Reshaping a nanobody against an Hsp20 family protein

The starting design was a 122-residue nanobody that sat against exposed strands of an Hsp20/alpha crystallin family protein from Bacillota. None of these binders was made or tested, and both the structures and the effects on binding were predicted.

The target: MTSKFDFFPRPNALVELLRMLDDNAPFRYRRVPVDVHETGQEVVVEADLPGWKKEALSLRLAGRVLHISGTRKVGEQTGQDYFRSERRLSEFNEEVELPATVLDQNIKARLEQGVLVIRLQKAQREEGQEIVIE

The starting nanobody: QVQLVESGGGSAQPGGSLRLSCAVSGSKFIDYLVGWFRQAPGKQRELVARIQVLFEDTNYADSVKGRFTISRDNGWNTVYLQSNSLKPEDSAVYYCNVDIPDALLGVTYDYWGQGTQVTVSS

Folding the sequences together gives this model.
């Protein structure tokens, strides 16, 4: 092992240090709250995206990871100085690990009242195939 | 690599129906825009109908509202244009278009099919 790596903060420690140096944005590196749960045949992902439009989002599925990203312009009214600015997230990229393998088909989504809800079908071991085991 | 396969073109009588299909493969993005455009001889290509495949938001040209329906299959990898009550004015080459916005890179990938002829006899 190398002793040089002991002199550098680990990535989590660096993020915590940056938060300590920036009291105005304590969770800038965790920008989009996300919940994930399962319901029978589905995995459901819910993300808080207030003020985002569907057109500003990109969604990509890679294996068991759902990538949710967005880019938008904020502060289009130029010349305003903000004394506190926590709502004006201009970009994000969330990598959401799913608790089960999912199909890349029959994915349904809604963006309503600032909440993105994505429903993914689990890749299944068919119980109804009536496979003779022996 | 995104690939498009168009089908369903052909001839119809006035008042008849055709269903155009656009099969989209090779995209890692699960939401993108699929549109049908058409171009008659001597005219500019115009939007006919468009669907945002994940959210199923649709838009139609005024000239086809109530007669044409854009939809996707259950797997959302094939987009259909159901064209009812066809008129001779609907005769054109119909093109499938796929726009894939990549918000992280700030670009839009744009793909076009080769086109399929729709002819409505008069």
């Amino acid at each position: 092992m190398t002793s040089k790596f002991d002199f550098f903060p680990r990535p989590n420690a660096l993020v915590e240090l940056l938060r300590m140096l920036d009291d105005n944005a304590p969770f800038r590196y965790r920008r989009v709250p996300v919940d994930v749960h399962e319901t029978g045949q589905e995995v459901v992902v819910e993300a808080d995206l207030p003020g985002w439009k569907k057109e500003a989002l990109s969604l990509r599925l890679a294996g068991r990871v759902l990538h949710i990203s967005g880019t938008r312009k904020v502060g289009e009214q130029t010349g305003q100085d903000y004394f506190r600015s926590e709502r004006r997230l201009s970009e994000f990229n969330e990598e959401v690990e799913l608790p089960a393998t999912v199909l890349d088909q029959n994915i349904k989504a809604r963006l309503e009242q600032g909440v993105l809800v994505i429903r993914l079908q689990k890749a299944q071991r068919e119980e109804g195939q009536e496979i003779v085991i022996e | 690599q995104v690939q498009l396969v168009e089908s369903g073109g052909g001839s119809a009588q006035p008042g008849g129906s055709l269903r155009l299909s656009c099969a989209v493969s090779g995209s890692k993005f699960i939401d993108y825009l699929v549109g049908w455009f058409r171009q008659a001889p001597g005219k500019q290509r115009e939007l006919v109908a468009r669907i945002q495949v994940l959210f199923e938001d649709t838009n139609y040209a005024d000239s086809v509202k109530g007669r044409f329906t854009i939809s996707r299959d259950n797997g959302w990898n094939t987009v259909y244009l159901q064209s009812n009550s066809l008129k001779p004015e609907d005769s054109a080459v119909y093109y499938c278009n796929v726009d894939i916005p990549d918000a992280l890179l700030g670009v839009t990938y744009d793909y076009w099919g080769q086109g399929t002829q729709v002819t409505v006899s008069s």

Numbering runs sequentially along each chain and follows no antibody scheme. In the binder's CDR1, K28 and I30 formed backbone hydrogen bonds with target L61 and L59. In CDR2, L54 and F55 gathered around target A109, and D57 made a salt bridge with target K54. CDR3 lay by target S58 and T71. Each design was built on the best one so far, which we will call the template.

The first design combined D57→E, D102→E and L104→F. D57 held that salt bridge, D102 grazed target S58, and L104 rested on target N93. Predicted binding strength seemed far lower than for the template. No reliable placement emerged, so the loss could not be traced to any one substitution.

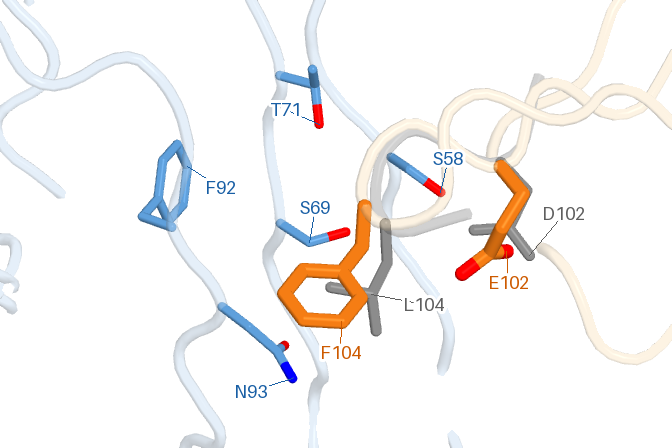
L104→F and D102→E near target S58 and N93, with old side chains gray, new ones orange and target residues blue. The close-ups each come from a single predicted structure, whose polar contacts are dashed; only those that persist from model to model count as bonds in the text.

Next came K28→N, F29→I and F55→H. K28 and F29 both touched target R60, while F55 nestled among target K54, A109, R110 and L116. Binding after these substitutions was predicted to be sharply reduced. The binder's position became uncertain. Giving up two phenyl rings may have cost hydrophobic packing, though the three changes could not be separated.

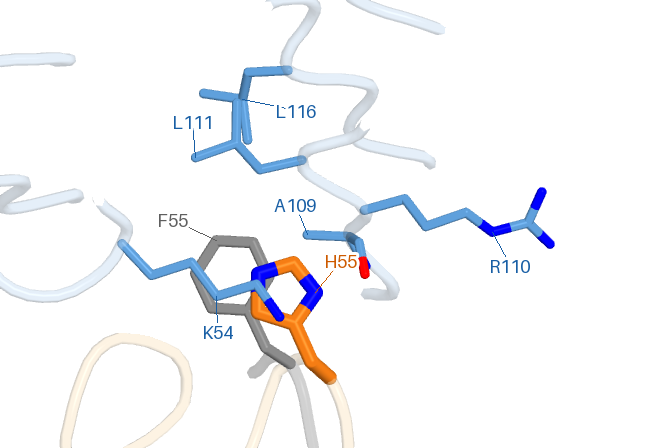
F55→H laid onto the template's pose, near target K54, A109, R110 and L116.

K28→T was tried alone, replacing the lysine that leaned on target R60 and bonded to the backbone of L61. Modelling suggested better binding, and this became the template. Threonine kept both contacts, while target L59 now touched binder F55 instead of L54. Removing a positive charge beside an arginine probably helped, as might threonine's preference for strands.

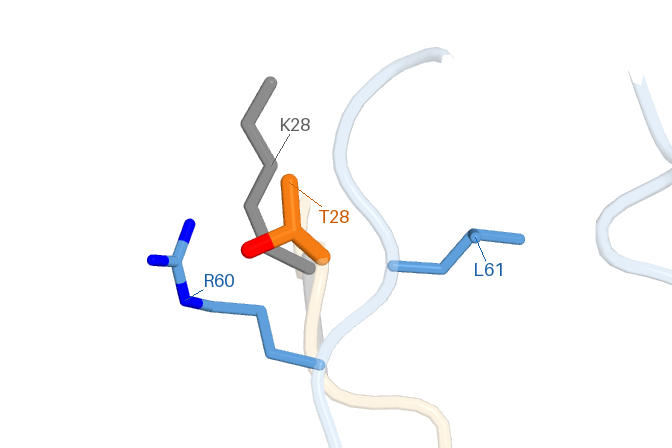
K28→T beside target R60 and L61.

A103→P changed an alanine that lay against target S69 and G70 and bonded through its backbone to S58 and T71. Computed binding strength seemed lower than for the template. Proline touched target S58 and G70 but made neither hydrogen bond. Its rigid ring and lack of an amide hydrogen offered a likely explanation.

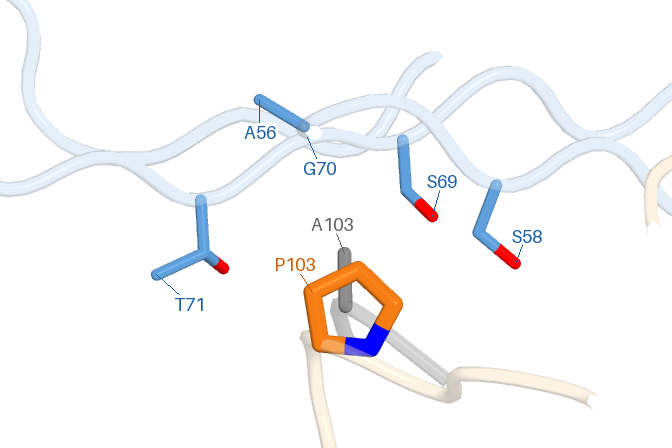
A103→P with target S58, S69, G70 and T71.

F55→Y added a hydroxyl to the ring lying among target K54, L59, A109, R110 and L116. Predicted binding was greatly reduced. There was no dependable pose to inspect, but this partly hydrophobic site may have had neither room nor a hydrogen-bond partner for the hydroxyl.

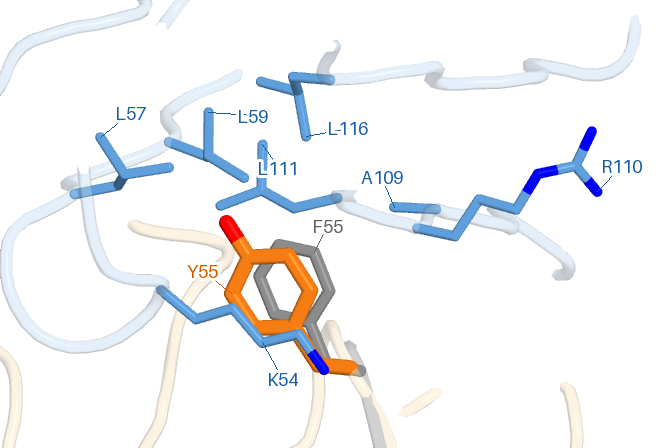
F55→Y laid onto the template's pose, among target K54, L59, A109, R110 and L116.

Another design paired T28→N with L54→I. T28 met target R60 and L61, and L54 touched target I107 and A109. The calculation suggested poorer binding. Both new residues kept those contacts, and isoleucine added packing against target L59 and a backbone bond to A109. However, binder R72 came close to target K108, and repulsion between them may have offset the gains.

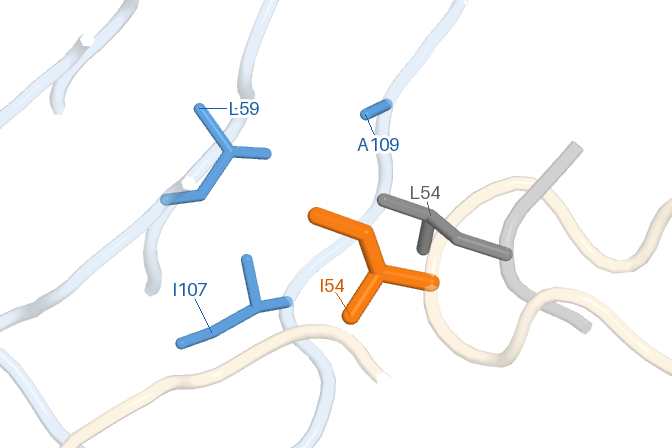
L54→I beside target L59, I107 and A109.

L54→V shortened that same leucine, next to target I107 and A109. Expected binding strength seemed about level with the template, which was retained. The pose shifted, with valine keeping both contacts and gaining a backbone bond to A109, while binder F55 lost touch with target L59. A somewhat smaller hydrophobic residue was apparently tolerated.

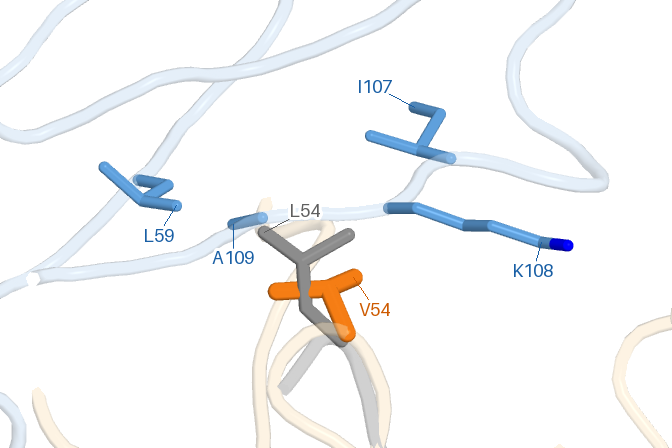
L54→V near target L59, I107 and A109, with the old binder laid onto the new pose.

Then came D31→N with L105→R. D31 only brushed target L59, and L105 had no consistent partner. Predicted binding improved, and both substitutions entered the template. N31 packed against target L59 and bonded to the backbone of L57, whereas R105 made no lasting contact. Unlike aspartate, asparagine can donate a side-chain hydrogen bond to a backbone carbonyl. That was a plausible source of the gain, although neither substitution was tried alone.

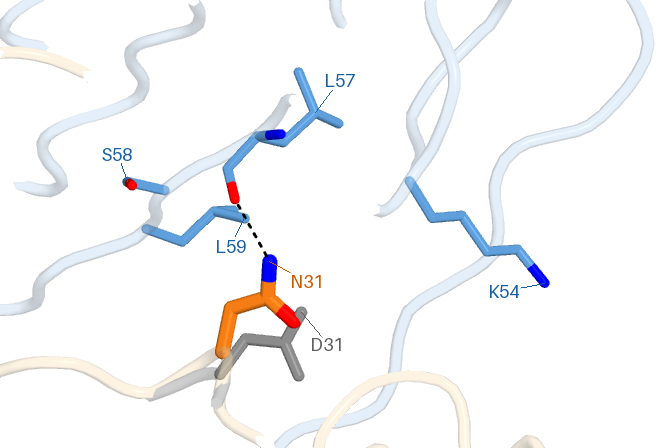
D31→N beside target L57, S58 and L59.

L54→A was combined with P101→R. L54 now touched target L59, I107 and A109, and the backbone of P101 bonded to target S58. Modelling pointed to poorer binding. Arginine kept that bond and added others to the backbones of target E55 and T71. Alanine made a backbone bond to target A109 but lost the leucine's packing, which may have mattered more than the added bonds.

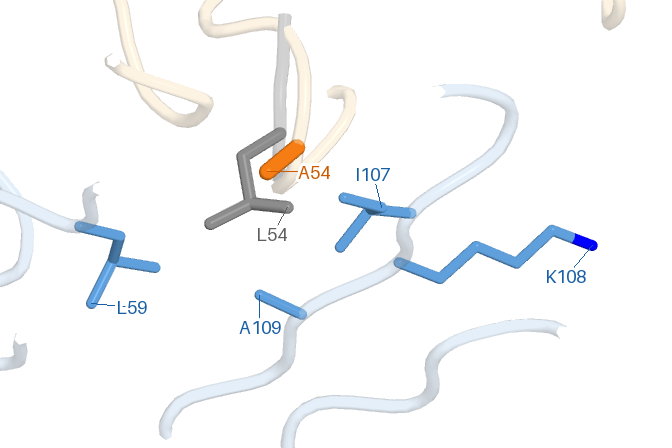
L54→A beside target L59, I107 and A109.

F29→M and A103→S altered the ring resting on target R60 and the alanine bonded to target S58 and T71. Binding strength was computed to be far below the template's. Methionine still touched R60, and serine gained a bond to S58 while losing the one to T71. These modest changes did not explain so large a drop.

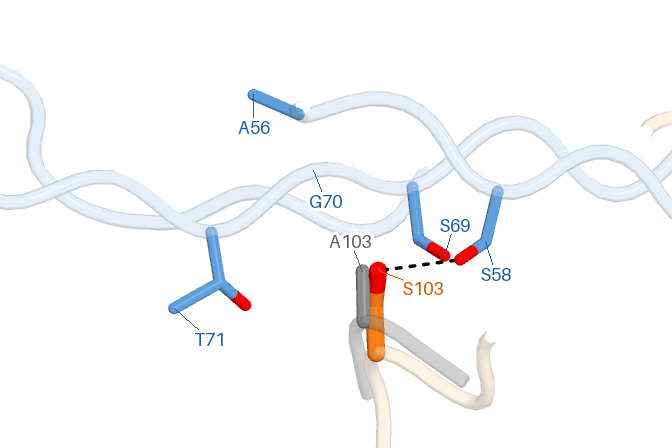
A103→S near target S58, G70 and T71, with the old binder laid onto the new pose.

F55→L replaced the ring touching target K54, A109, R110 and L116. Modelled binding was strongly reduced. Leucine no longer reached L116, and despite some new contacts elsewhere, the binder lost the D57 salt bridge and hydrogen bonds from N31 and R72. The full ring may have helped seat the surrounding interface.

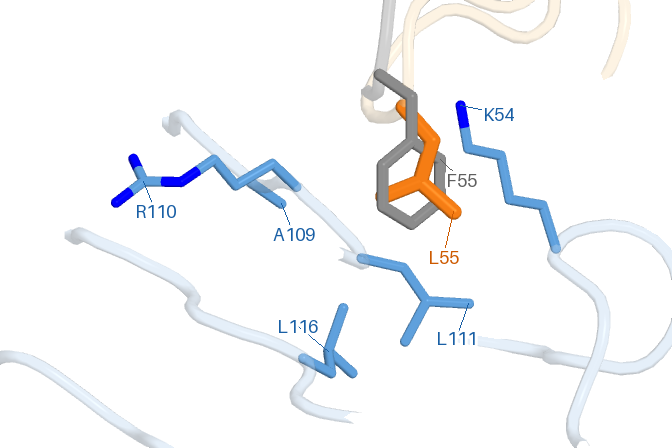
F55→L among target K54, A109, R110 and L116.

F55→L was also tried with F29→W and I30→T. F29 lay on target R60, while I30 bonded to the backbone of target L59 and packed against L59 and I107. The prediction suggested far poorer binding, and no convincing pose was found. F55→L had already been costly alone, so the parts played by the other two remained unknown.

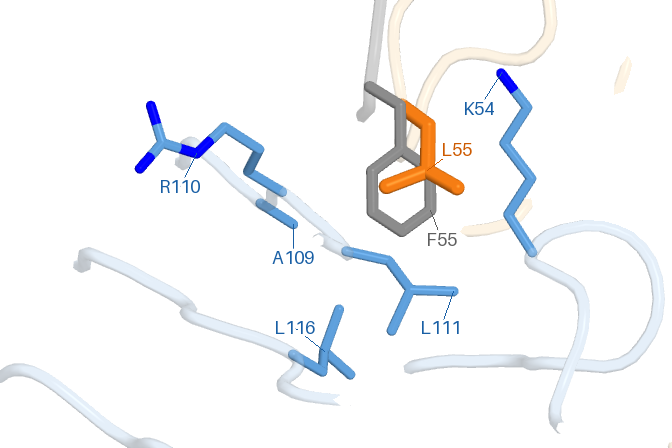
F55→L with target K54, A109, L111 and L116.

The next design carried F29→Y, L54→K and D102→L. F29 touched target R60, L54 met target L59, I107 and A109, and D102 skimmed target S58. Predicted binding strength seemed much lower than for the template. The binder could not be placed with confidence. A charged lysine facing a hydrophobic patch was one possible cause.

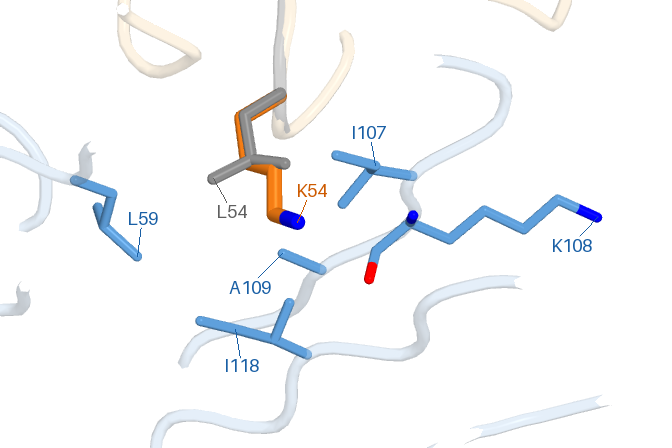
L54→K laid onto the template's pose, near target L59, I107 and A109.

P101→A and D102→Y changed two neighbors, the first bonded to target S58 and the second scarcely touching it. Binding afterward was predicted to be much reduced. Tyrosine reached target E55, but alanine had no stable contact. Binder A103 lost its hold on target G70 and T71, and binder L104 traded target N93 for S58, suggesting that CDR3 had been unseated.

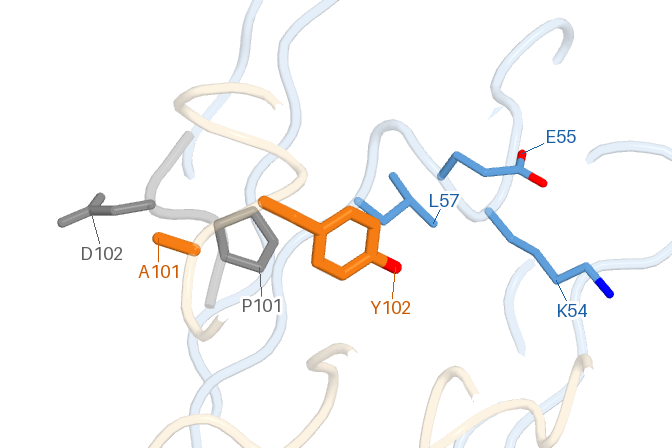
D102→Y and P101→A near target K54, E55 and L57, with the old binder laid onto the new pose.

L33→V, Q52→D and P101→L came together. Of the old residues, only P101 consistently met the target, through its backbone bond to S58. Modelling suggested better binding, and all three joined the template. L101 kept that bond and packed against target A56 and T71, while binder A103 exchanged its bond to T71 for packing. V33 and D52 had no regular target partners. Leucine's added contact may have helped, but indirect effects from the other two could not be excluded.

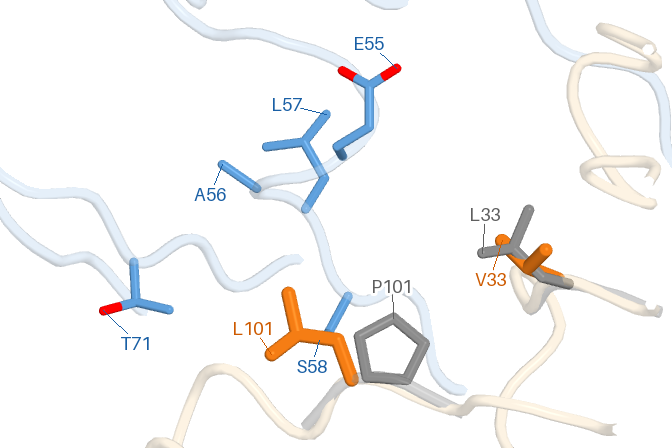
P101→L and L33→V, with target A56, S58 and T71.

T28→K and L101→P restored two starting residues, replacing the threonine by target R60 and the leucine on target A56 and T71. Computed binding strength seemed far lower than for the template, and no trustworthy pose remained. Renewed charge repulsion and lost packing could have contributed. Since the starting design had accommodated both residues, their surroundings probably mattered too.

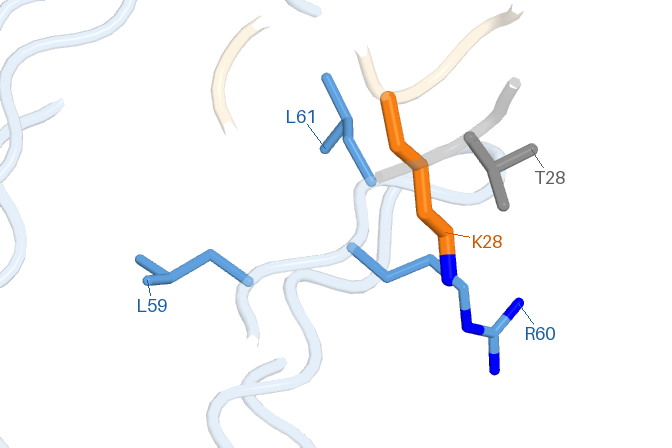
T28→K laid onto the template's pose, beside target L59, R60 and L61.

D99→N was paired with L104→A. D99 had no persistent target contact, and L104 rested on target N93. Predicted binding was essentially unchanged, and the template stayed. Alanine only grazed target S69 and N93, suggesting that the leucine's packing had contributed little.

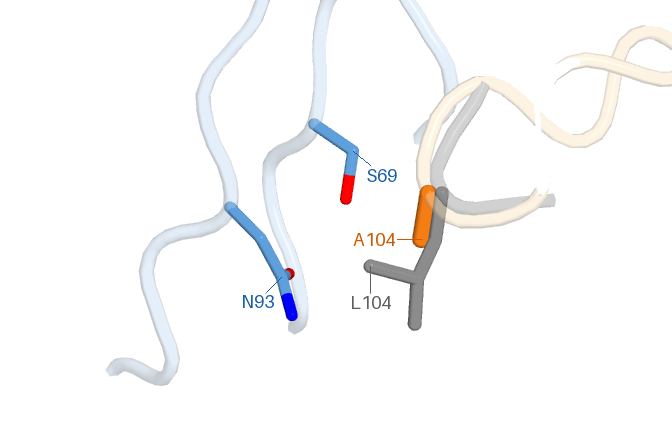
L104→A near target S69 and N93.

The best design overall thus carried K28→T, D31→N, L33→V, Q52→D, P101→L and L105→R. It was predicted to bind far better than the starting design, and its interface was modelled with confidence.

Its sequence: QVQLVESGGGSAQPGGSLRLSCAVSGSTFINYVVGWFRQAPGKQRELVARIDVLFEDTNYADSVKGRFTISRDNGWNTVYLQSNSLKPEDSAVYYCNVDILDALRGVTYDYWGQGTQVTVSS

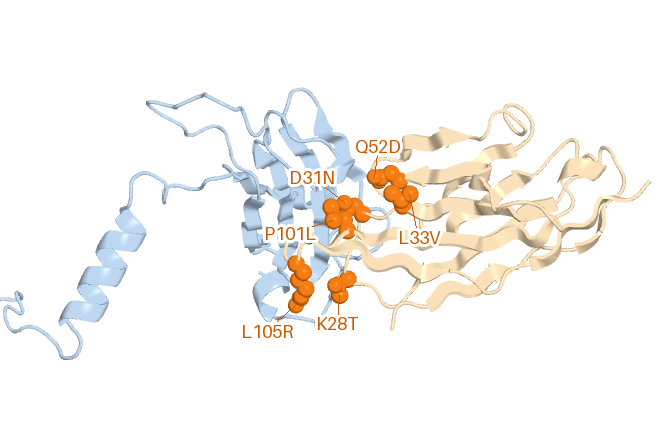
The whole final complex, with the target pale blue, the binder pale orange and side chains that differ from the start as orange spheres.

What, then, did this target want from a binder? The predictions favored a CDR1 whose backbone paired with the target strand at L59 and L61. That loop had a neutral threonine at 28 and F29 beside target R60, hydrophobic I30 against target L59 and I107, and a hydrogen-bonding asparagine at 31. In CDR2, they favored leucine or valine at 54 and, most clearly, phenylalanine at 55, with D57 retained opposite target K54. In CDR3, the favored design had leucine at 101 and alanine at 103, both bonded through their backbones to target S58, while position 104 seemed more forgiving.

The predictions argued most directly against lysine at binder position 28, tyrosine or leucine at 55, and proline at 103. Alanine or lysine at 54 also looked worth avoiding, though each was seen only alongside other substitutions.